# Editing a minibinder against ribosome hibernation promoting factor

Target, ribosome hibernation promoting factor from Burkholderiaceae: MNVQLSGHHVEVTPAIRDYLTEKLSRVRRHFDQVIDIHATFSVERSFQKAALRLHVKGHDFQAEDVENDLYAAIDLVVDKLDKQVLKYKNKNQEHHSDLKRQTA

Starting minibinder: GEEEEEEEEEEEEEEEEEELEEKEELLEEYLELLIDNEKQHMKRMERLRELAKESEDPEDRAFIMRMIRRKRRNFFFFVEDIIEDIIEILQ

The predicted pose of the binder on its target:
């Protein structure tokens, strides 16, 4: 798993890395293997922007948001990713059912 | 005959139970996401309102007010999107 963090006028500290990794655990548990995680942090008029891209086999998820602090931005971006992952998981469950009926 | 039909019926029942369990797990994850997101939304909106009240620069205040409106709209659509998925799962 590759994890790339970059900041534009935002210092990417070990604390930020640890927080992001912890928050992403809820999303990552849905996949056997996450290939890449790309996170970009920046500033908009004294507010903090977080943009994340999560790459798994055959699919990309991405989300971004702006908040008064970076931890809050990370929280919202992770919620957006979680929603996308749940939607993807629901779609895959329907696909699995169709395949089983075809082979039966 | 009858034995083959019973084996196929048992396999279908197991698949239906597995699908139901997967749907229940998915519903639980959607609900947890809604609850957590709603709590964070309310907390963040309150903070943004306080920042707008404390801001002495009219342009900063206008920027914050635009952010509040955008986040309120985005929250509505975020929740609506999840509710639509939940309804689809429940049929």
């Amino acid at each position: 798993m590759n994890v790339q963090l970059s900041g534009h006028h935002v210092e990417v500290t070990p604390a930020i890395r640890d927080y992001l990794t912890e928050k992403l655990s809820r999303v990552r548990r849905h996949f056997d293997q996450v290939i890449d995680i790309h996170a970009t942090f920046s500033v908009e008029r004294s507010f903090q922007k977080a943009a994340l891209r999560l790459h798994v086999k055959g699919h990309d998820f991405q989300a971004e948001d702006v908040e008064n602090d970076l931890y809050a931005a990370i929280d919202l971006v992770v919620d957006k990713l979680d929603k996308q992952v749940l939607k993807y998981k629901n779609k895959n469950q329907e696909h699995h059912s169709d395949l089983k009926r075809q082979t039966a | 005959g009858e034995e083959e039909e019973e084996e196929e019926e048992e396999e279908e029942e197991e698949e239906e139970e597995e699908e139901l369990e997967e749907k229940e797990e998915l519903l639980e994850e959607y609900l947890e996401l809604l609850i957590d997101n709603e709590k964070q939304h309310m907390k963040r909106m309150e903070r943004l309102r306080e920042l707008a009240k404390e801001s002495e620069d009219p342009e900063d205040r206008a920027f914050i007010m635009r952010m509040i409106r955008r986040k309120r709209r985005n929250f509505f659509f975020f929740v609506e999107d999840i509710i639509e998925d939940i309804i689809e799962i429940l049929q």

Every structure and outcome here is a model's prediction, not a laboratory measurement.

## Contacts along both binder helices

Trial 1 combined E to Q at position 15 with L to A at position 33, and the modelled interface deteriorated sharply. In the binder's first helix, E15 had rested against target K100, and L33 against target D79, D82 and K83. The variant could not be placed reliably. Alanine may have left a gap, but neither edit was tested alone.

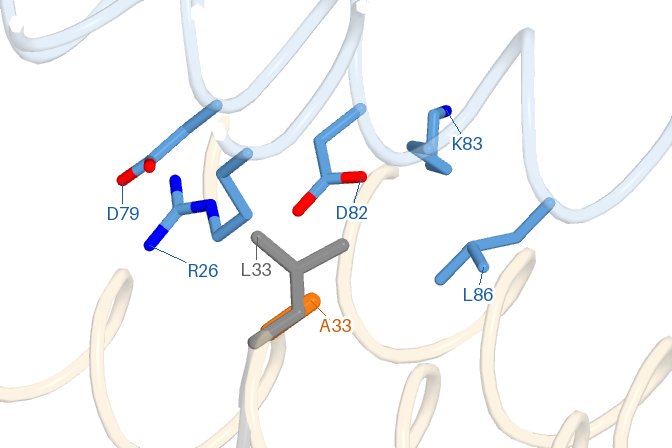
L to A at position 33, overlaid on the parent's pose near target D79, D82 and K83, with the old side chain gray, the new one orange and target residues blue. Throughout, dashed lines are the polar contacts of just the one model drawn; a bond that most other predictions lack is treated as absent in the text.

Trial 2, E to M at position 22 and E to D at position 59, left predicted affinity essentially unchanged. Methionine leaned on target Q93, which glutamate had only grazed, while position 59 stayed marginal to target R45. Binder R44 lost contact with target A72.

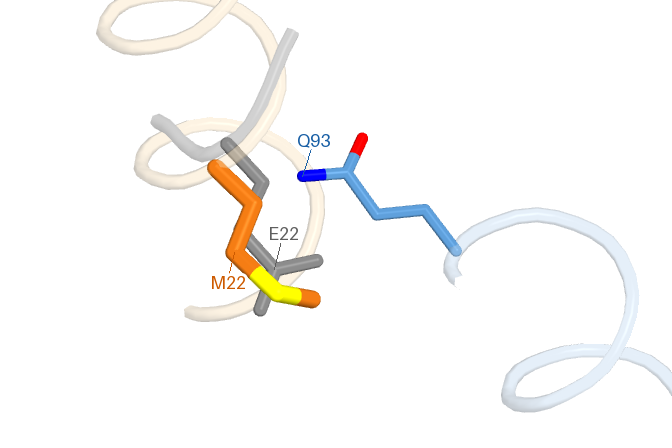
E to M at position 22, beside target Q93.

In trial 3, F to I at position 78 was expected to reduce affinity greatly. This phenylalanine in the binder's second helix had lain against target D79, K80 and K83, and without it no dependable binding mode emerged. A branched side chain probably could not replace the ring's broad face.

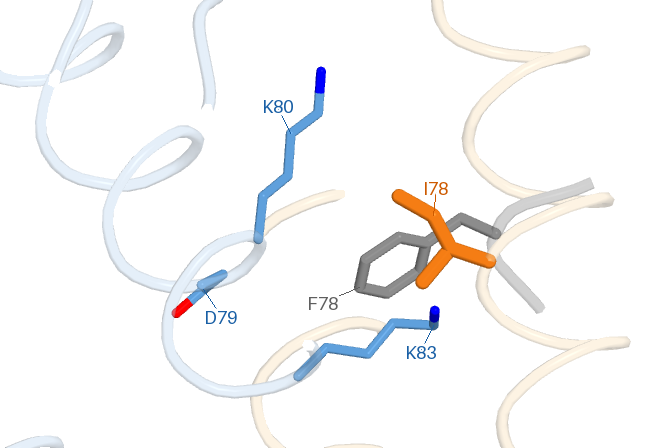
F to I at position 78, with target D79, K80 and K83.

With F to Q at position 63 in trial 4, the modelled interface held level. The ring had contacted target R45 and F47, whereas glutamine only brushed F47, and binder L48 and I64 lost F47 too. A new salt bridge from binder E32 to target R29 may have compensated.

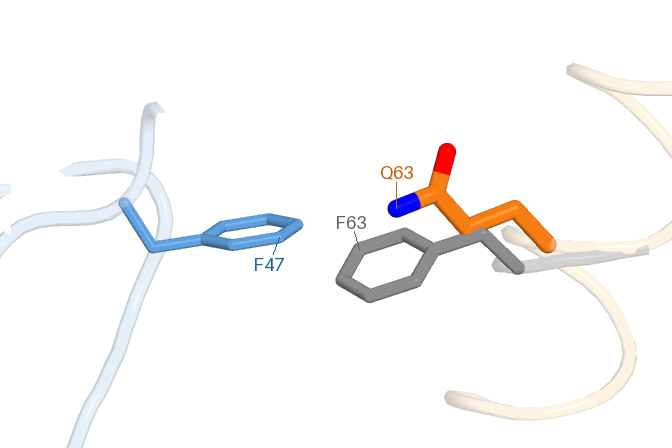
F to Q at position 63 near target F47, with the old binder overlaid on the new pose.

Trial 5 paired E to K at position 22 with M to V at position 67, which was expected to reduce affinity. Lysine settled against target Q93, but valine, perhaps too short, lost methionine's contact with target F47. Binder F78 also slipped off target K80.

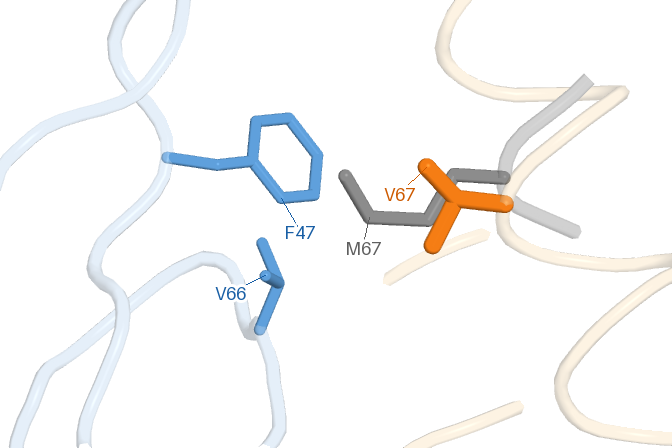
M to V at position 67, near target F47 and V66.

## The target's basic side chains and their neighbours

After D to N at position 81 and D to L at position 85 in trial 6, the modelled interface deteriorated severely, leaving no trustworthy pose. Binder D81 had formed salt bridges with target K83 and K87, and D85 with K87. Removing both negative charges plausibly left those lysines without partners.

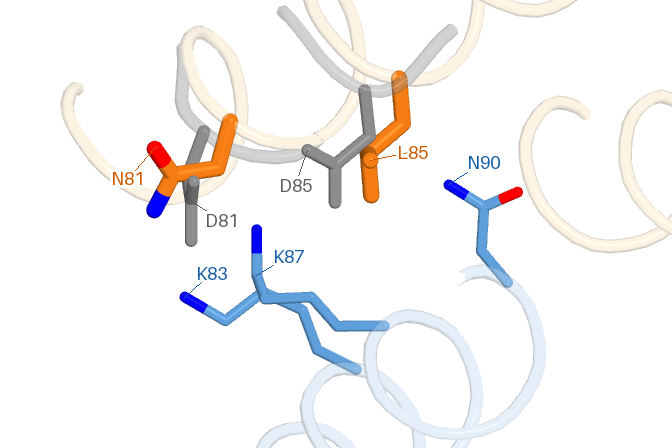
D to N at position 81 and D to L at position 85, overlaid on the parent's pose near target K83, K87 and N90.

Trial 7 made E to D at position 29 and M to L at position 67, and the modelled interface improved. The shorter acid gave up a salt bridge to target K89, kept its links to R29, H30 and L86, and nestled against H30. Leucine preserved the contact with target F47, and binder E32 paired with target R29. The edits' separate effects were unresolved, and both entered the parent sequence.

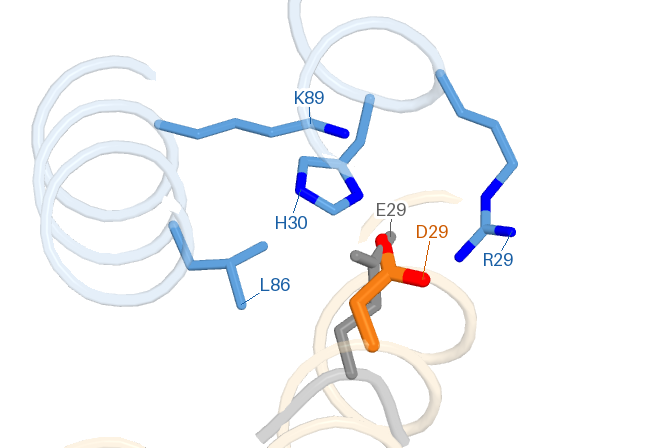
E to D at position 29, among target R29, H30, L86 and K89.

L to F at position 26 and E to A at position 59, in trial 8, were expected to reduce affinity. The larger ring kept target N90 and reached K89 and Q93, but abandoned L86. Alanine could not sustain the salt bridge that E59 made with target R45 in this parent. Either loss could have mattered.

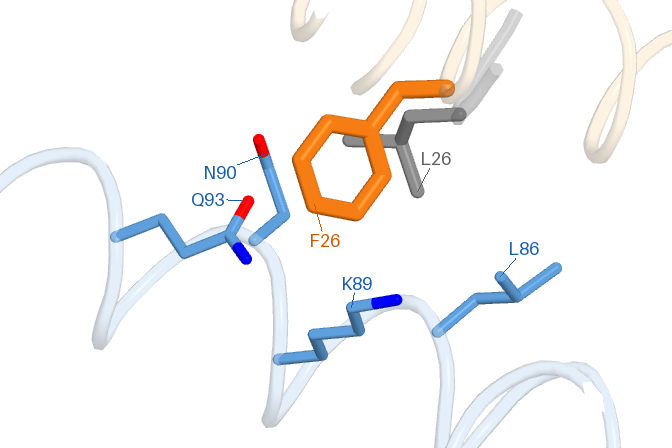
L to F at position 26, with target L86, K89, N90 and Q93.

Trial 9, E to D at position 19, made no appreciable difference to predicted affinity. Aspartate formed a salt bridge with target K100 where glutamate had lacked a stable partner, but the parent sequence stayed.

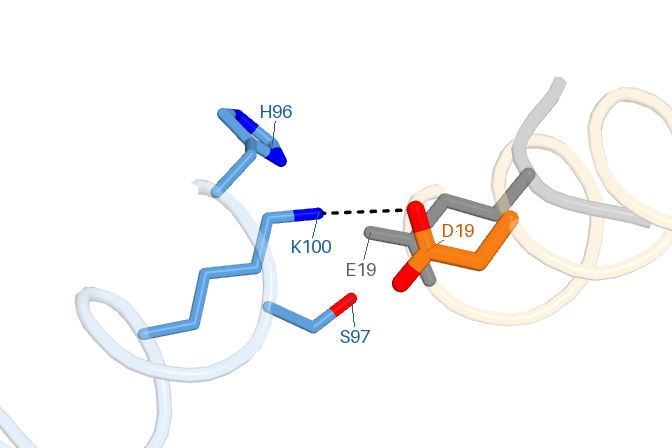
E to D at position 19, near target H96, S97 and K100.

Trial 10 introduced R to P at position 70 and E to F at position 88, and a large reduction in affinity was expected. Binder R70 had only skimmed target V66, and E88 had sat near the like-charged target E94. The variant's placement was uncertain, possibly because proline disrupted the second helix, though phenylalanine could also have contributed.

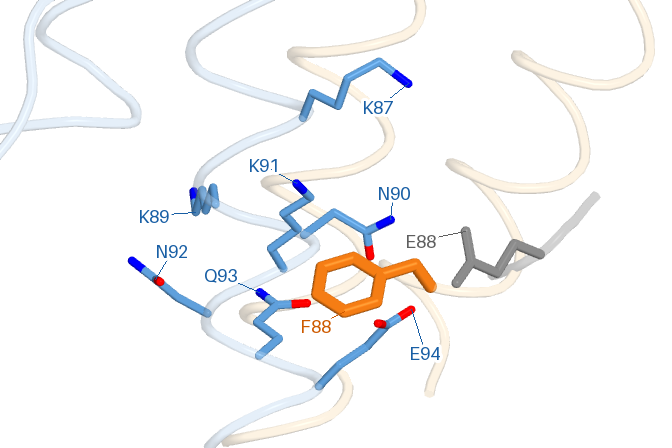
E to F at position 88, overlaid on the parent's pose near target K87, N90 and E94.

The single edit of trial 11, I to V at position 89, made the modelled interface deteriorate. Both side chains scarcely reached target N90, and binder E32 gained contact with target R26, so the contacts did not explain the decline.

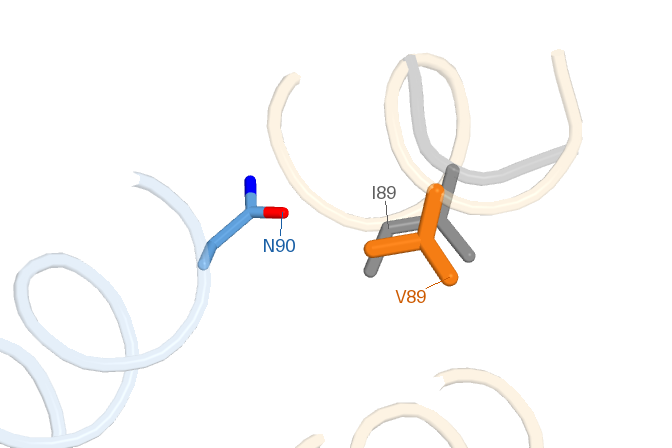
I to V at position 89, beside target N90.

In trial 12, D to E at position 29 and F to I at position 63 were expected to reduce affinity substantially. Glutamate traded the salt bridge with target R29 for one with K89. Isoleucine retained target F47 but lost E44 and R45, while binder L48 and L51 left target F47 and N68. New salt bridges to target E67 and D69 did not make up the difference. Since glutamine had been tolerated at position 63, losing the ring was not an obvious explanation.

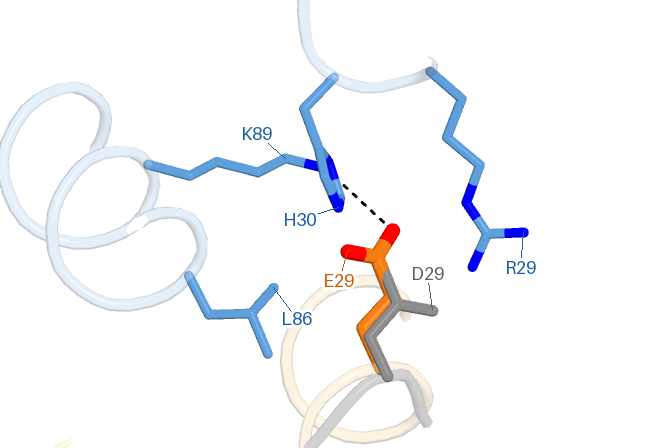
D to E at position 29, among target R29, H30, L86 and K89.

Trial 13 joined E to D at position 19 to E to K at position 38, and was expected to enhance affinity. D19 again paired with target K100, and binder Q40 gained a hydrogen bond to target D75. Position 38 had no lasting target contact either way. Because D19 alone had been neutral, lysine presumably helped indirectly or in combination with it. Both edits were carried forward.

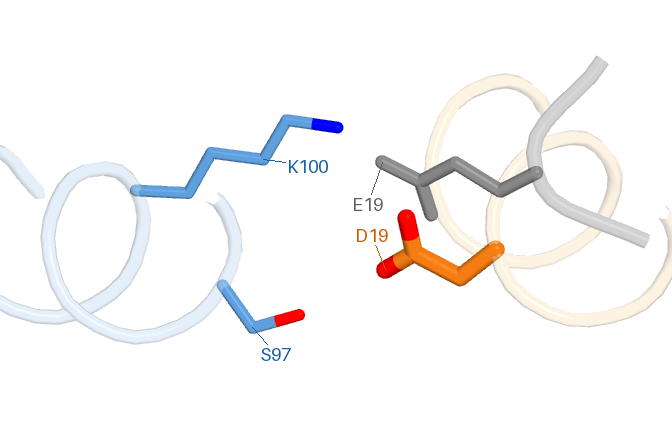
E to D at position 19, near target S97 and K100.

## The target's acidic side chains and the helix ends

E to D at position 59 and E to Y at position 88 left the modelled interface about level in trial 14. Tyrosine replaced a likely repulsion from target E94 with a hydrogen bond and close contact, and position 59 remained peripheral. Binder D19, however, lost its bridge to target K100.

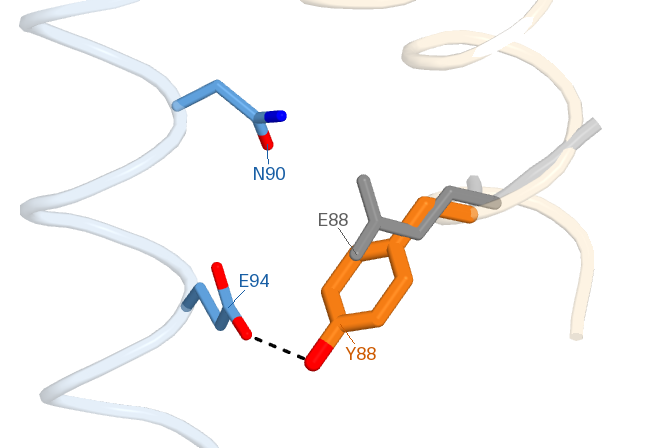
E to Y at position 88, with target N90 and E94.

For trial 15, Q to A at position 40 and R to K at position 44, the modelled interface deteriorated markedly. Alanine lost glutamine's hydrogen bond to target D75 and its contact with L76. Lysine formed a salt bridge with target E67 but no longer touched A72. The longer polar side chains seemed to cover this patch better, though their roles were not separated.

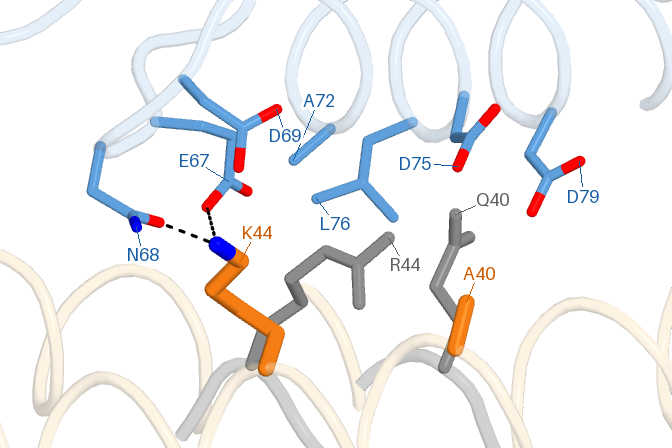
Q to A at position 40 and R to K at position 44, near target E67, A72, D75 and L76.

Trial 16, F to L at position 78 and I to L at position 82, was expected to reduce affinity steeply. Both leucines touched target K83, but position 78 lost D79 and K80, and binder Q40 lost its hydrogen bond to target D75. This fitted a need for the ring, although the second edit may have contributed.

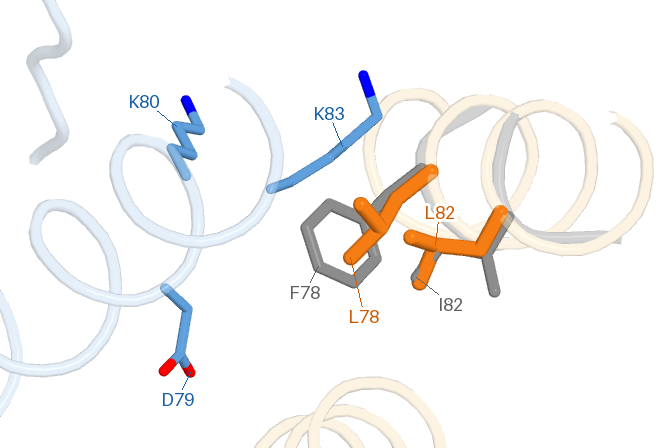
F to L at position 78 and I to L at position 82, with target D79, K80 and K83.

With F to E at position 78 in trial 17, the modelled interface again deteriorated drastically, and no credible pose remained. Glutamate might have suited target K80 and K83, but D79 also lay there. All three replacements suggested that this site needed a broad, flat surface.

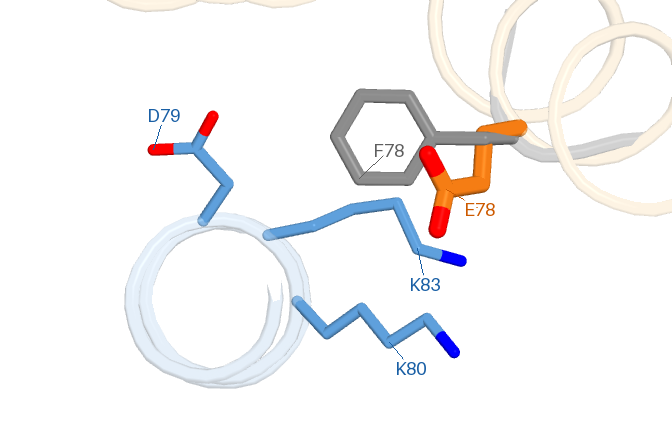
F to E at position 78, overlaid on the parent's pose near target D79, K80 and K83.

In trial 18, K to R at position 71 was expected to enhance affinity. Arginine kept the salt bridge to target E67, gave up D65 and the V66 backbone, and reached L76. Its longer, flat-ended side chain may have allowed a better seating, since binder E32 also gained contacts with target R26 and H30. The edit joined the parent sequence.

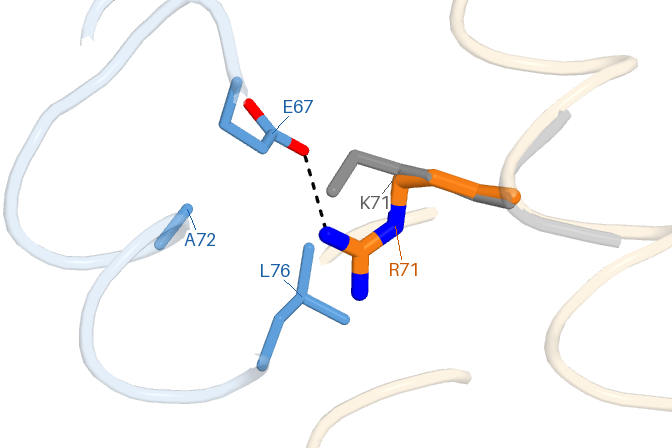
K to R at position 71 near target E67, A72 and L76, with the old binder overlaid on the new pose.

Trial 19, D to S at position 19, left predicted affinity much as it was, and was not kept. Serine lost the salt bridge to target K100, suggesting that this pair contributed little.

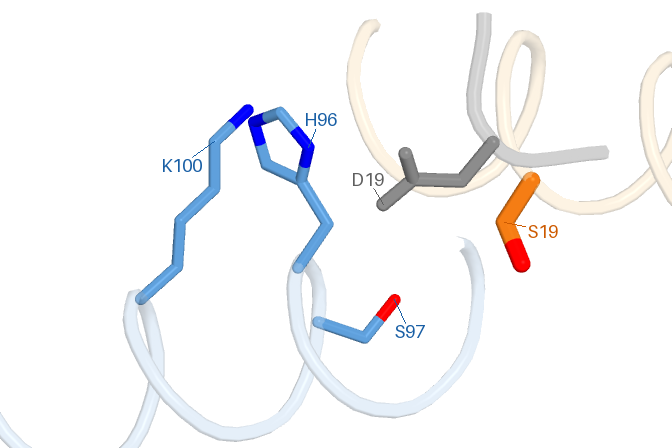
D to S at position 19, near target H96, S97 and K100.

## What the predictions favor

The best design came from trial 18 and carried D19, D29, K38, L67 and R71. Its modelled interface was confident and greatly improved over the start.

Final minibinder: GEEEEEEEEEEEEEEEEEDLEEKEELLEDYLELLIDNKKQHMKRMERLRELAKESEDPEDRAFIMRLIRRRRRNFFFFVEDIIEDIIEILQ

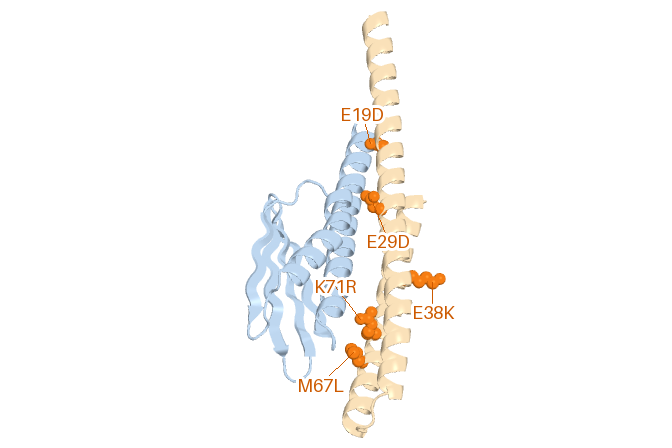
The final complex, with the target pale blue, the binder pale orange and side chains that differ from the start as orange spheres.

The predictions most clearly favored aromatic binder F78 against target D79 and K83, and arginine at binder position 71 for target E67 and L76. Evidence from paired edits supported acidic D81 and D85 facing target K83 and K87, long polar Q40 and R44 facing target D75 and E67, and L26, D29 and L33 around target L86. Leucine suited binder position 67, while positions 19, 22 and 88 tolerated some variation.

The predictions argued against replacing F78 with an aliphatic or acidic residue, shortening I89 to valine, neutralizing D81 and D85 together and, more tentatively, placing proline in the second helix. An extra contact at the edge of the interface was not enough to enhance predicted affinity.